A proline sits at the heart of this site, just after a glutamine and just before a glycine, with a phenylalanine and several charged side chains nearby. It belongs to a protein-tyrosine-phosphatase from Nocardioides, the target of a helical minibinder 94 residues long. The structures and binding effects described here are all computed rather than measured, and they could be mistaken.

Target sequence: MTEPLHVLFVCTANICRSPFMELLARELADGGLEVSSAGTHGLPDHPMDPAMTVGLTRRGVAHDSFRSRPLTADLVDTADLVLTAEVAHRRLILDQQPGAFRKVFTLGQFASAVPDADGTTGRALVELVGTRRPPASASLDVDDPYRRGPERATACGDRIEALLRVVVPALTTSGRISA

Starting binder: SEEIEELIRNIRELMRHARKEIRIVRKEARELGGKEGRERRRELKQLEIKLRNLRAMLKIAEKLGREPPGEDYYEFLRRSKRVVRRGFEEIRRR

Predicted starting complex, target first:
């Protein structure tokens, strides 16, 4: 039996973007991925920001038990794939751990490579994208919704969902993900 | 190129130092109890992560050394040189 990939989602504080990514990806993967998240400047043990929890509740995704944490080198080391909200997060990780070069991307960057992968999935996809490495572009970033009102929080959740619906099926070994 | 070959040599040297330090800290972690023993086990874990990062850097450097330079080459080289420089600075302070 093949072990599921471990995907680590990263943003700044681990209260808006990366918790949304983690919890929605877990739902979409339905056991097909091991997911987690952390923040480059995350404080330990904070709940998700309330503005972002609205989007998860609307999608039927539980969030009450989520607690934030700081990113550590150990978390990067143990993950099979690291997906960040922004190019800046990717740079911070690679400045400390260049050995992770082939497995650290922005979520937008990784998603942009999936159509060109000719149906390659799972671990092979991570290796392929790591070798071909699409350009990292801030235009593909998931922008910070923190304290920018409910419309920005909703747009952020919608953006994340669109990206995860490309990425999650490609990282699993089978199955269509129900909308 | 000569820059990637120098990087490879330096990574290997840092790996040698890391392995030596791991042997020392592992022995201390087995021999010490209480708070000191727990501290050594945490230190050992961090050293093992550093060694894995260096080993991964080495694999990447060896592959890139066999290929024409591209954007990946310069990005990786720049970051890896910084990590290597910091690693040697740490050794000198001990």
């Amino acid at each position: 039996m093949t072990e599921p990939l471990h995907v680590l989602f990263v943003c700044t504080a681990n209260i808006c973007r990366s918790p949304f990514m983690e919890l929605l990806a877990r739902e979409l993967a339905d056991g097909g991925l091991e997911v987690s998240s952390a923040g480059t400047h995350g404080l330990p043990d904070h709940p998700m920001d309330p503005a972002m929890t609205v989007g998860l509740t609307r999608r039927g995704v539980a969030h009450d038990s989520f607690r934030s944490r700081p990113l550590t080198a150990d978390l990067v080391d143990t993950a099979d794939l690291v997906l960040t909200a922004e190019v800046a997060h990717r740079r911070l990780i690679l400045d400390q751990q260049p050995g992770a070069f082939r497995k650290v991307f922005t979520l937008g960057q990784f998603a942009s490579a999936v159509p060109d992968a000719d149906g390659t999935t799972g671990r092979a996809l991570v290796e392929l994208v790591g070798t071909r490495r699409p350009p990292a572009s801030a235009s593909l970033d998931v922008d910070d919704p923190y304290r920018r009102g409910p419309e920005r929080a909703t747009a952020c959740g919608d953006r994340i969902e669109a990206l995860l619906r490309v990425v999650v099926p490609a990282l699993t070994t089978s199955g269509r993900i129900s909308a | 190129s000569e820059e990637i070959e120098e990087l490879i040599r330096n990574i290997r040297e840092l790996m040698r130092h890391a392995r030596k330090e791991i042997r020392i800290v592992r022995k201390e972690a087995r021999e010490l109890g209480g708070k000191e023993g727990r501290e050594r086990r945490r230190e050992l874990k961090q050293l093992e992560i550093k060694l894995r990062n260096l080993r991964a850097m080495l694999k990447i450097a060896e592959k890139l050394g066999r290929e024409p330079p591209g954007e990946d080459y310069y990005e990786f080289l720049r970051r890896s040189k910084r990590v290597v420089r910091r690693g040697f600075e740490e050794i000198r302070r001990r």

The proline is the target's Pro98, and the binder faces it with its second and third helices. Each trial makes one or more replacements in the template, meaning the best design so far.

What do glutamine in place of Lys45, glutamate in place of Ile49 and histidine in place of Ile60 do to binding? Result: they are predicted to weaken it greatly.

In the template, these second-helix residues supply a salt bridge to the target's Asp74 (Lys45), packing against Ala73 and Asp74 (Ile49), and packing against Gly99 and Phe101 (Ile60). The variant cannot be placed reliably on the target. Removing a positive charge and adding a negative one near Asp74 may hurt, but no single replacement can be blamed.

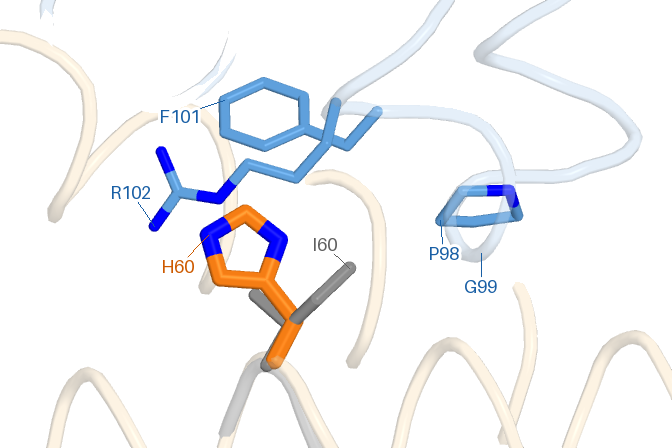
Histidine in place of Ile60, overlaid on the template's pose near Pro98, Gly99, Phe101 and Arg102, with the old side chain gray, the new one orange and target residues blue. Each close-up shows one of several predicted models, with close polar atoms joined by dashes; the text follows the consensus of the predictions, so the two can differ.

Could asparagine in place of Asp72 weaken the interaction? Result: yes, the prediction is plainly weaker.

From the third helix, either side chain rests against the target's Phe101 and Arg133, but only aspartate forms a salt bridge with that arginine. Since the two are nearly the same shape, the charge probably makes the difference.

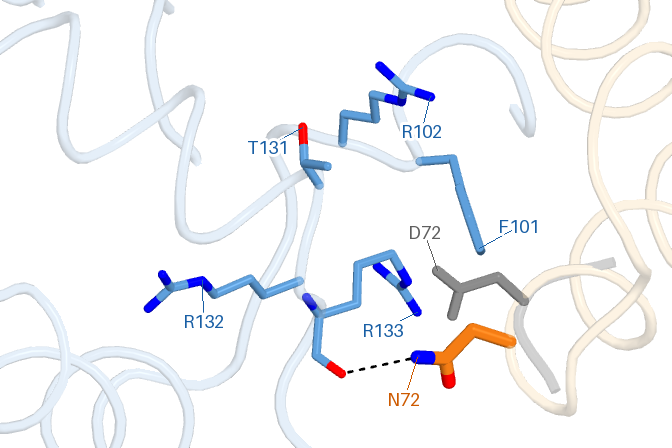
Asparagine in place of Asp72, near the target's Phe101, Arg102 and Arg133.

How does a variant with histidine in place of Asn53, arginine in place of Ala56 and serine in place of Arg86 compare in affinity? Result: it is predicted to fall far short of the template.

Asn53 lies against the target's Gln97 and hydrogen-bonds to the backbone of Gly99. Ala56 also meets Gly99, while Arg86 only grazes Asp95 and Gln96. No dependable pose emerges afterward. Larger side chains may crowd the glycine, though the effects cannot be separated.

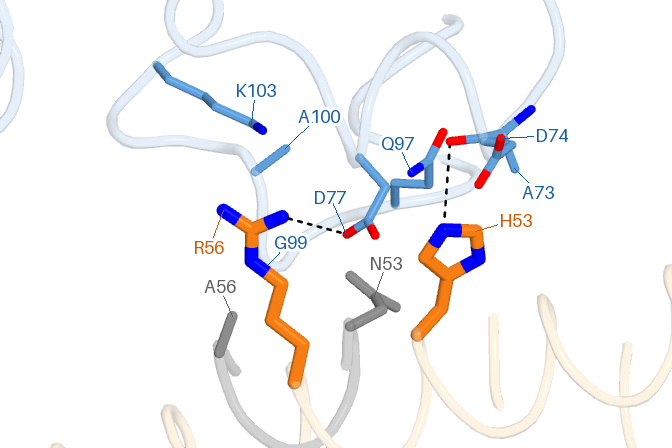
Histidine in place of Asn53 and arginine in place of Ala56, near the target's Asp77, Gln97 and Gly99.

Does the binder hold the target less well with glutamate in place of Met57? Result: yes, much less well, by prediction.

Met57 reaches from the second helix to cover the target's Pro98. With glutamate, the binding arrangement becomes uncertain. A proline ring offers a carboxylate no strong hydrogen-bond donor, so burying a charge there is probably costly.

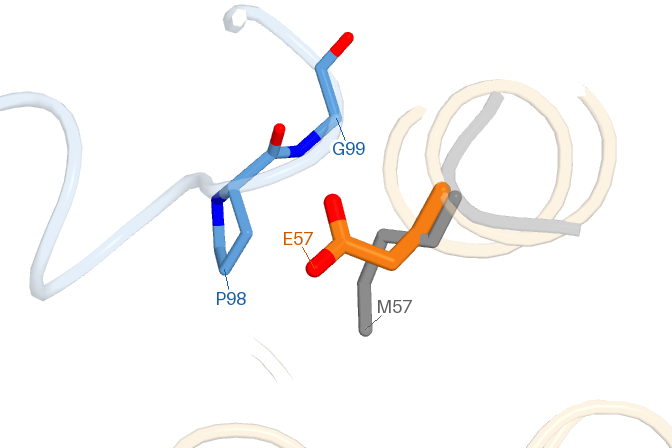
Glutamate in place of Met57, overlaid on the template's pose beside the target's Pro98 and Gly99.

What do glutamate in place of Asn53, valine in place of Ala56 and tyrosine in place of Val83 do to binding? Result: they are predicted to strengthen it, and this variant becomes the template.

On the third helix, Tyr83 spans the target's Gln96 and Pro98, where valine reached only the proline. Val56 just brushes Gly99. Glu53 keeps the hydrogen bond to Gly99 and adds contact with Pro98, but brings its charge near the target's Asp77. Elsewhere, the binder's Arg52 gains a salt bridge to Asp74, while Asp72 loses its bridge to Arg133 and Ile49 leaves Ala73 and Asp74. Broader aromatic packing may help, but the gain belongs to the combination.

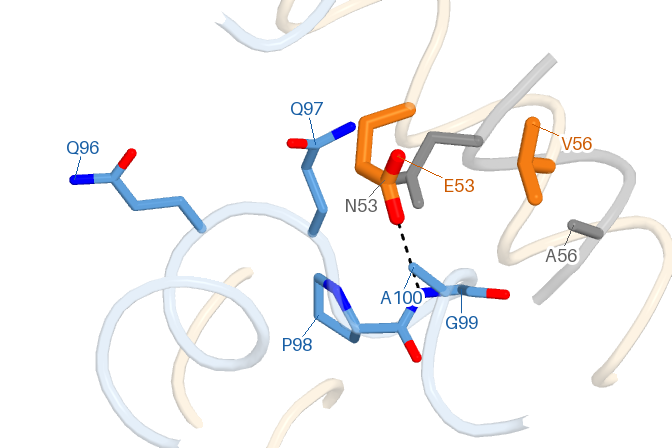
Glutamate in place of Asn53 and valine in place of Ala56, near the target's Gln97, Pro98 and Gly99.

Could tryptophan in place of Tyr83 weaken the interaction? Result: yes, a large loss is predicted.

Tryptophan still touches the target's Gln96 and Pro98 and adds a hydrogen bond to the Gln96 backbone. The binder's Glu67 even gains a salt bridge to Arg102. These contacts do not explain the loss; perhaps the larger ring fits awkwardly.

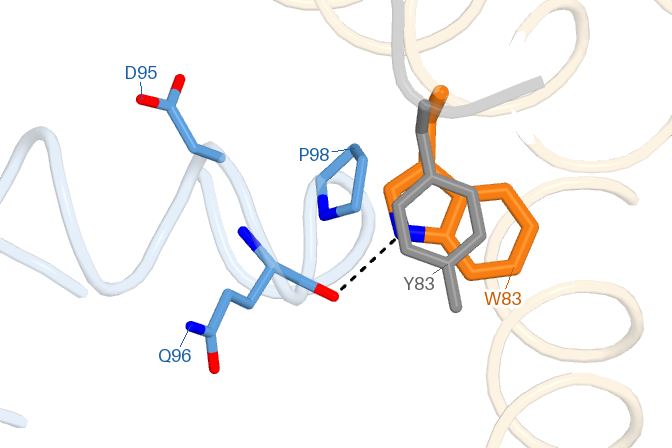
Tryptophan in place of Tyr83, beside the target's Asp95, Gln96 and Pro98.

How does a variant with isoleucine in place of Val56, tyrosine in place of Phe76 and lysine in place of Arg82 compare? Result: its computed affinity falls well below the template's.

Ile56 sits more firmly against the target's Gly99. On the third helix, however, Tyr76 keeps Phe101 but loses Pro98 and Gly99, and Lys82 fails to maintain arginine's salt bridge to Asp95. Either loss could matter, even though each replacement looks conservative.

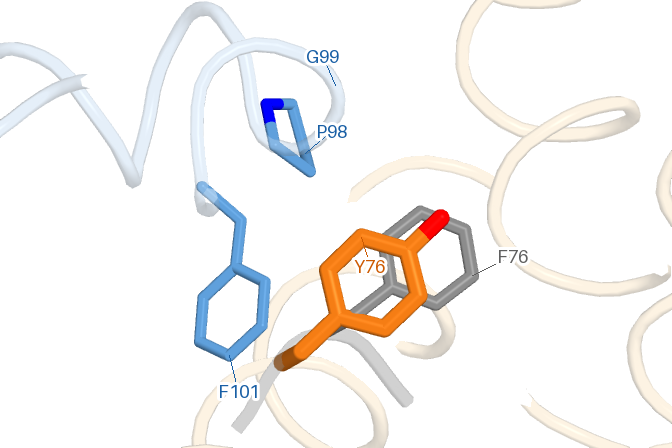
Tyrosine in place of Phe76, near the target's Pro98, Gly99 and Phe101.

Does the binder hold the target less well with aspartate in place of Glu75? Result: yes, the model has it binding far less well.

Glu75, on the third helix, bridges to the target's Arg90 and Arg133. Aspartate makes no lasting contact with the target. It has the same charge but is one carbon shorter, which suggests that reach matters here.

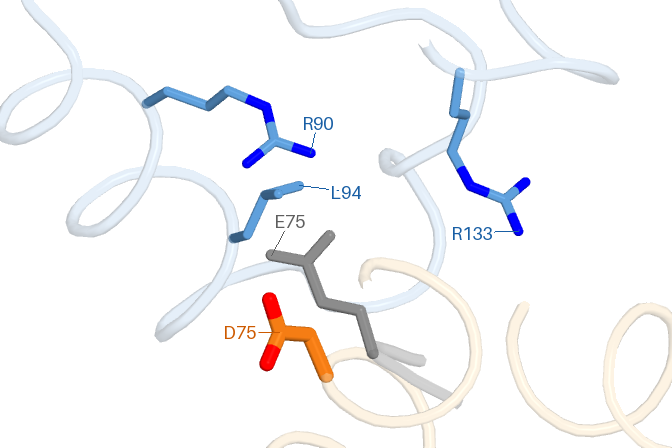
Aspartate in place of Glu75, near the target's Arg90, Leu94 and Arg133.

What does asparagine in place of Glu53 do to binding? Result: it is predicted to strengthen it, giving a new template that retains Val56 and Tyr83.

The original asparagine gives up contact with the target's Pro98 but keeps Gln97 and the hydrogen bond to Gly99, without putting a negative charge near Asp77. Salt bridges shift too: the binder's Lys45 takes over from Arg52 at Asp74, and Asp72 from Glu75 at Arg133. Relief of repulsion is a plausible cause, and the earlier gain probably came from Val56, Tyr83 or both.

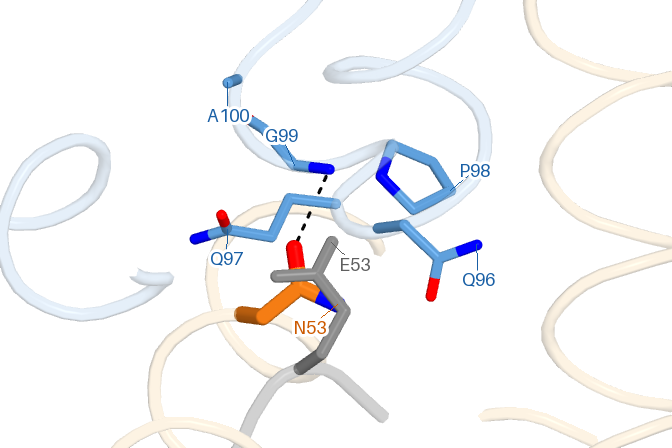
Asparagine in place of Glu53, beside the target's Gln97, Pro98 and Gly99.

Could glutamine in place of Ile60 weaken the interaction? Result: yes, it is expected to weaken it sharply.

In this template Ile60 leans on the target's Arg102. Glutamine hydrogen-bonds to that arginine and touches Gly99 and Phe101. Despite these and other gains, the binder's Lys45 and Ile49 lose Asp74, and Asn53 loses Gln97. A nonpolar side chain may seat the second helix better.

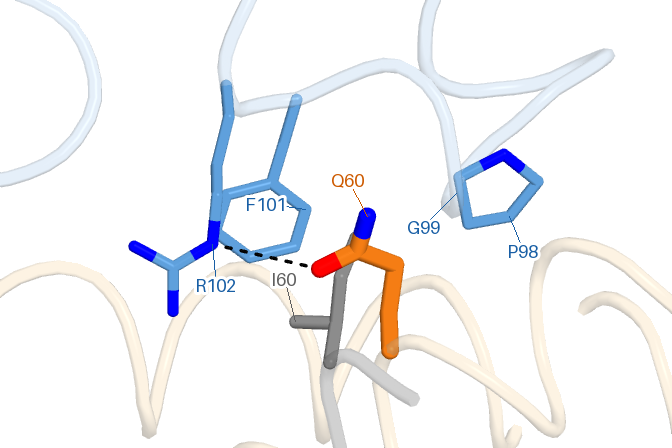
Glutamine in place of Ile60, near the target's Gly99, Phe101 and Arg102.

How does tyrosine in place of Phe76, on its own, compare in affinity? Result: it is predicted to fall short of the template.

Phenylalanine contacts both Pro98 and Phe101 on the target, whereas tyrosine again keeps only Phe101. The added hydroxyl probably moves the ring off the proline.

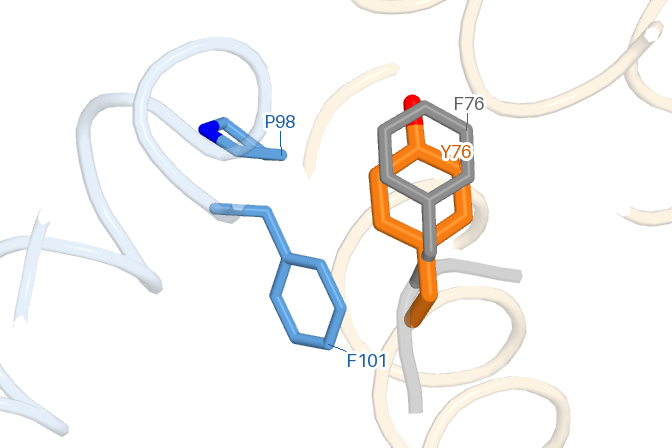
Tyrosine in place of Phe76, beside the target's Pro98 and Phe101.

Does the binder hold the target less well with proline in place of Ser80? Result: yes, predicted binding drops steeply.

Ser80 makes only glancing contact with the target's Pro98, yet the variant finds no convincing pose. Proline lacks the backbone NH that a helix needs, so it probably distorts the third helix amid its interface residues.

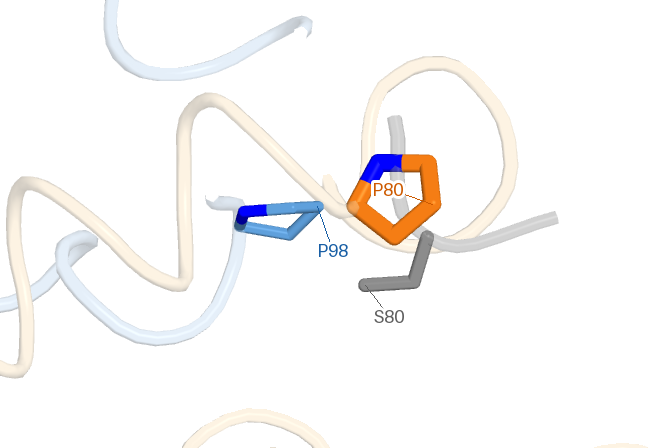
Proline in place of Ser80, overlaid on the template's pose beside the target's Pro98.

What does tyrosine in place of Arg79 do to binding? Result: it strengthens predicted binding, and the replacement joins the template.

Arg79, on the third helix, touches the target's Leu94 and forms a salt bridge with Asp95, but sits close to the positive Arg91. Tyrosine lies across Arg91, Leu94, Asp95 and Pro98. Meanwhile the binder's Arg86 picks up a bridge to Asp95, and Glu75 regains one to Arg133. The neutral ring seems to trade repulsion for wider packing, while a neighbor serves the aspartate.

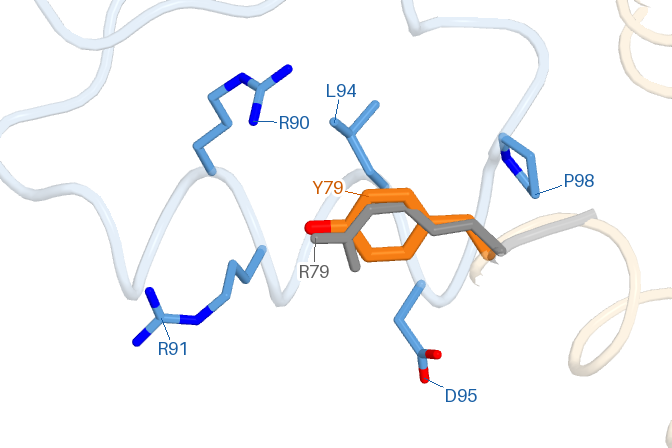
Tyrosine in place of Arg79, among the target's Arg91, Leu94, Asp95 and Pro98.

Could glycine in place of Ile60 weaken the interaction? Result: yes, and the predicted loss is large.

Without a side chain, this position no longer reaches the target's Arg102. The binder's Ile49 also loses Asp77, Asp72 its bridge to Arg133, and Glu75 its contact with Phe101. As with glutamine, the disturbance spreads, suggesting that isoleucine helps position the binder. Glycine may also loosen the helix.

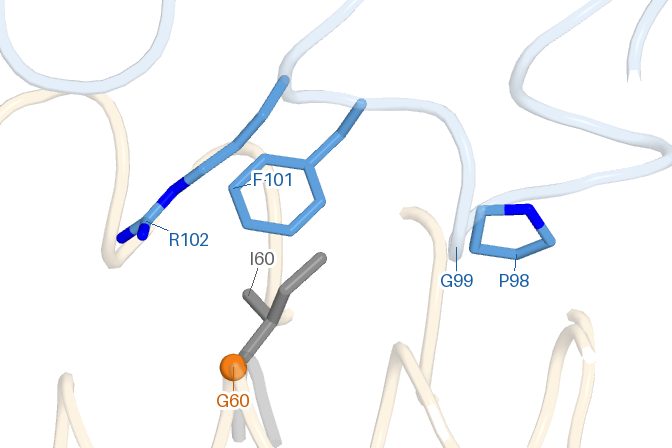
Glycine in place of Ile60, near the target's Gly99, Phe101 and Arg102.

How does threonine in place of Ala18 compare in affinity? Result: it closely matches the template in the prediction, and is not carried forward.

This position is on the binder's first helix, and neither side chain engages the target, which likely explains the indifference.

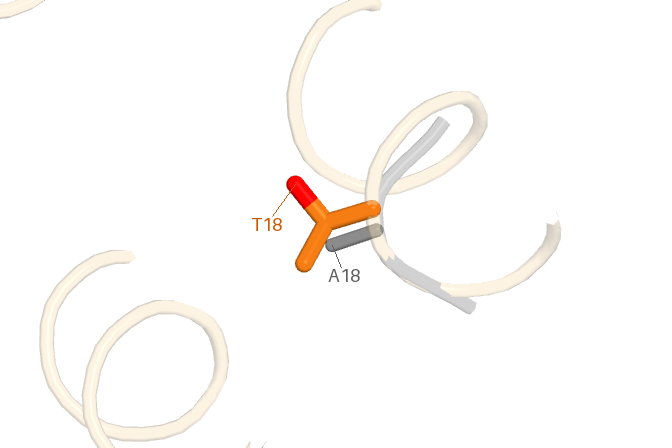
Threonine in place of Ala18, with no target residue near enough to draw.

Does the binder hold the target less well with valine in place of Ile11, glutamate in place of Asn53 and valine in place of Arg66? Result: yes, it is modelled as binding less well.

Positions 11 and 66 make no sustained target contact before or after. Glu53 keeps the Gly99 hydrogen bond but again approaches the target's Asp77, and the binder's Ile49 loses Asp74 and Asp77. This fits the earlier comparison at position 53, although the valines could affect the fold.

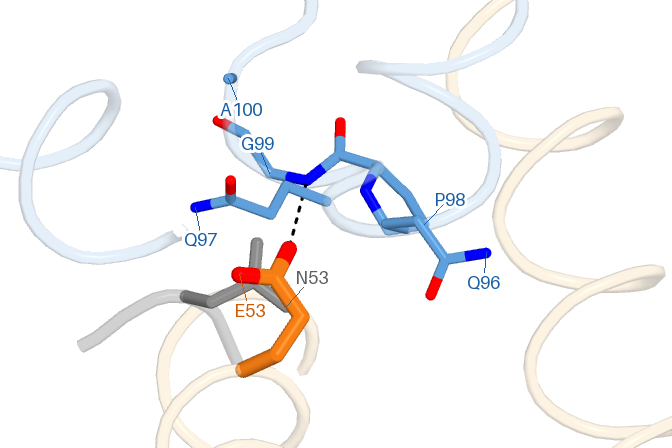
Glutamate in place of Asn53, beside the target's Gln97, Pro98 and Gly99.

What does aspartate in place of Asn53 do to binding? Result: it is predicted to weaken it greatly.

Aspartate hydrogen-bonds to the target's Gln97, but loses the bond to the Gly99 backbone and sets a negative charge near Asp77. The binder's Lys63 also ends up near the like-charged Arg102. Both acids at position 53 appear to suffer repulsion, and aspartate may pay further for the missing backbone bond.

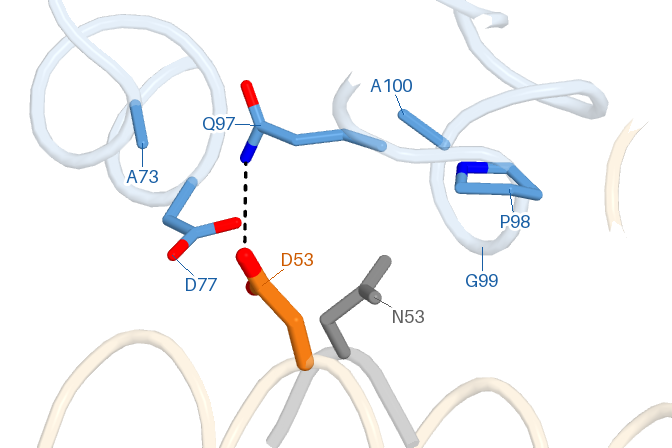
Aspartate in place of Asn53, near the target's Asp77, Gln97 and Gly99.

The best design overall has valine in place of Ala56, tyrosine in place of Arg79 and tyrosine in place of Val83. It is predicted to bind far better than the starting design, with a confidently modelled interface.

Final binder: SEEIEELIRNIRELMRHARKEIRIVRKEARELGGKEGRERRRELKQLEIKLRNLRVMLKIAEKLGREPPGEDYYEFLRYSKRYVRRGFEEIRRR

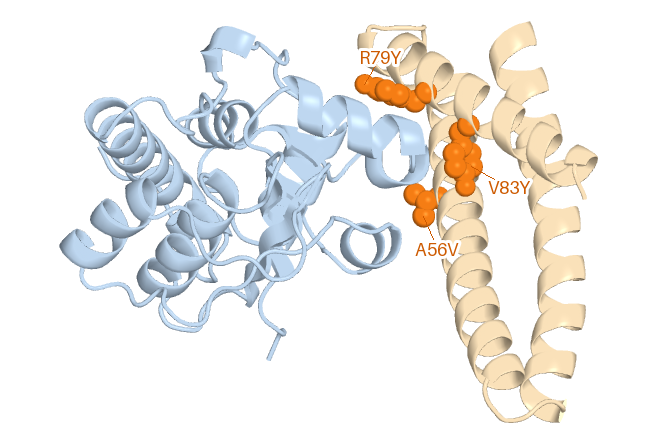
The whole final complex, with the target pale blue, the binder pale orange and the side chains that differ from the start as orange spheres.

For this target, the predictions favor surrounding Pro98 with nonpolar and aromatic side chains: methionine at binder position 57, phenylalanine at 76, and tyrosines at 79 and 83. Next to that cluster they favor a neutral asparagine at 53, bonded to the Gly99 backbone, and isoleucine at 60. Valine at 56 fits against Gly99, though its own contribution is never isolated.

Around the rim, the favored design matches charges. The binder's Asp72 faces Arg102 and Arg133, and Glu75 has the length to reach Arg90 and Arg133. Its Arg82 and Arg86 meet Asp95, while Arg52 meets Asp77, with Ile49 packed alongside.

The predictions argue against acids at 53 or 57, losing the charge at 72, shortening 75, glutamine or glycine at 60, tyrosine at 76, tryptophan at 83, and proline in the middle of the third helix.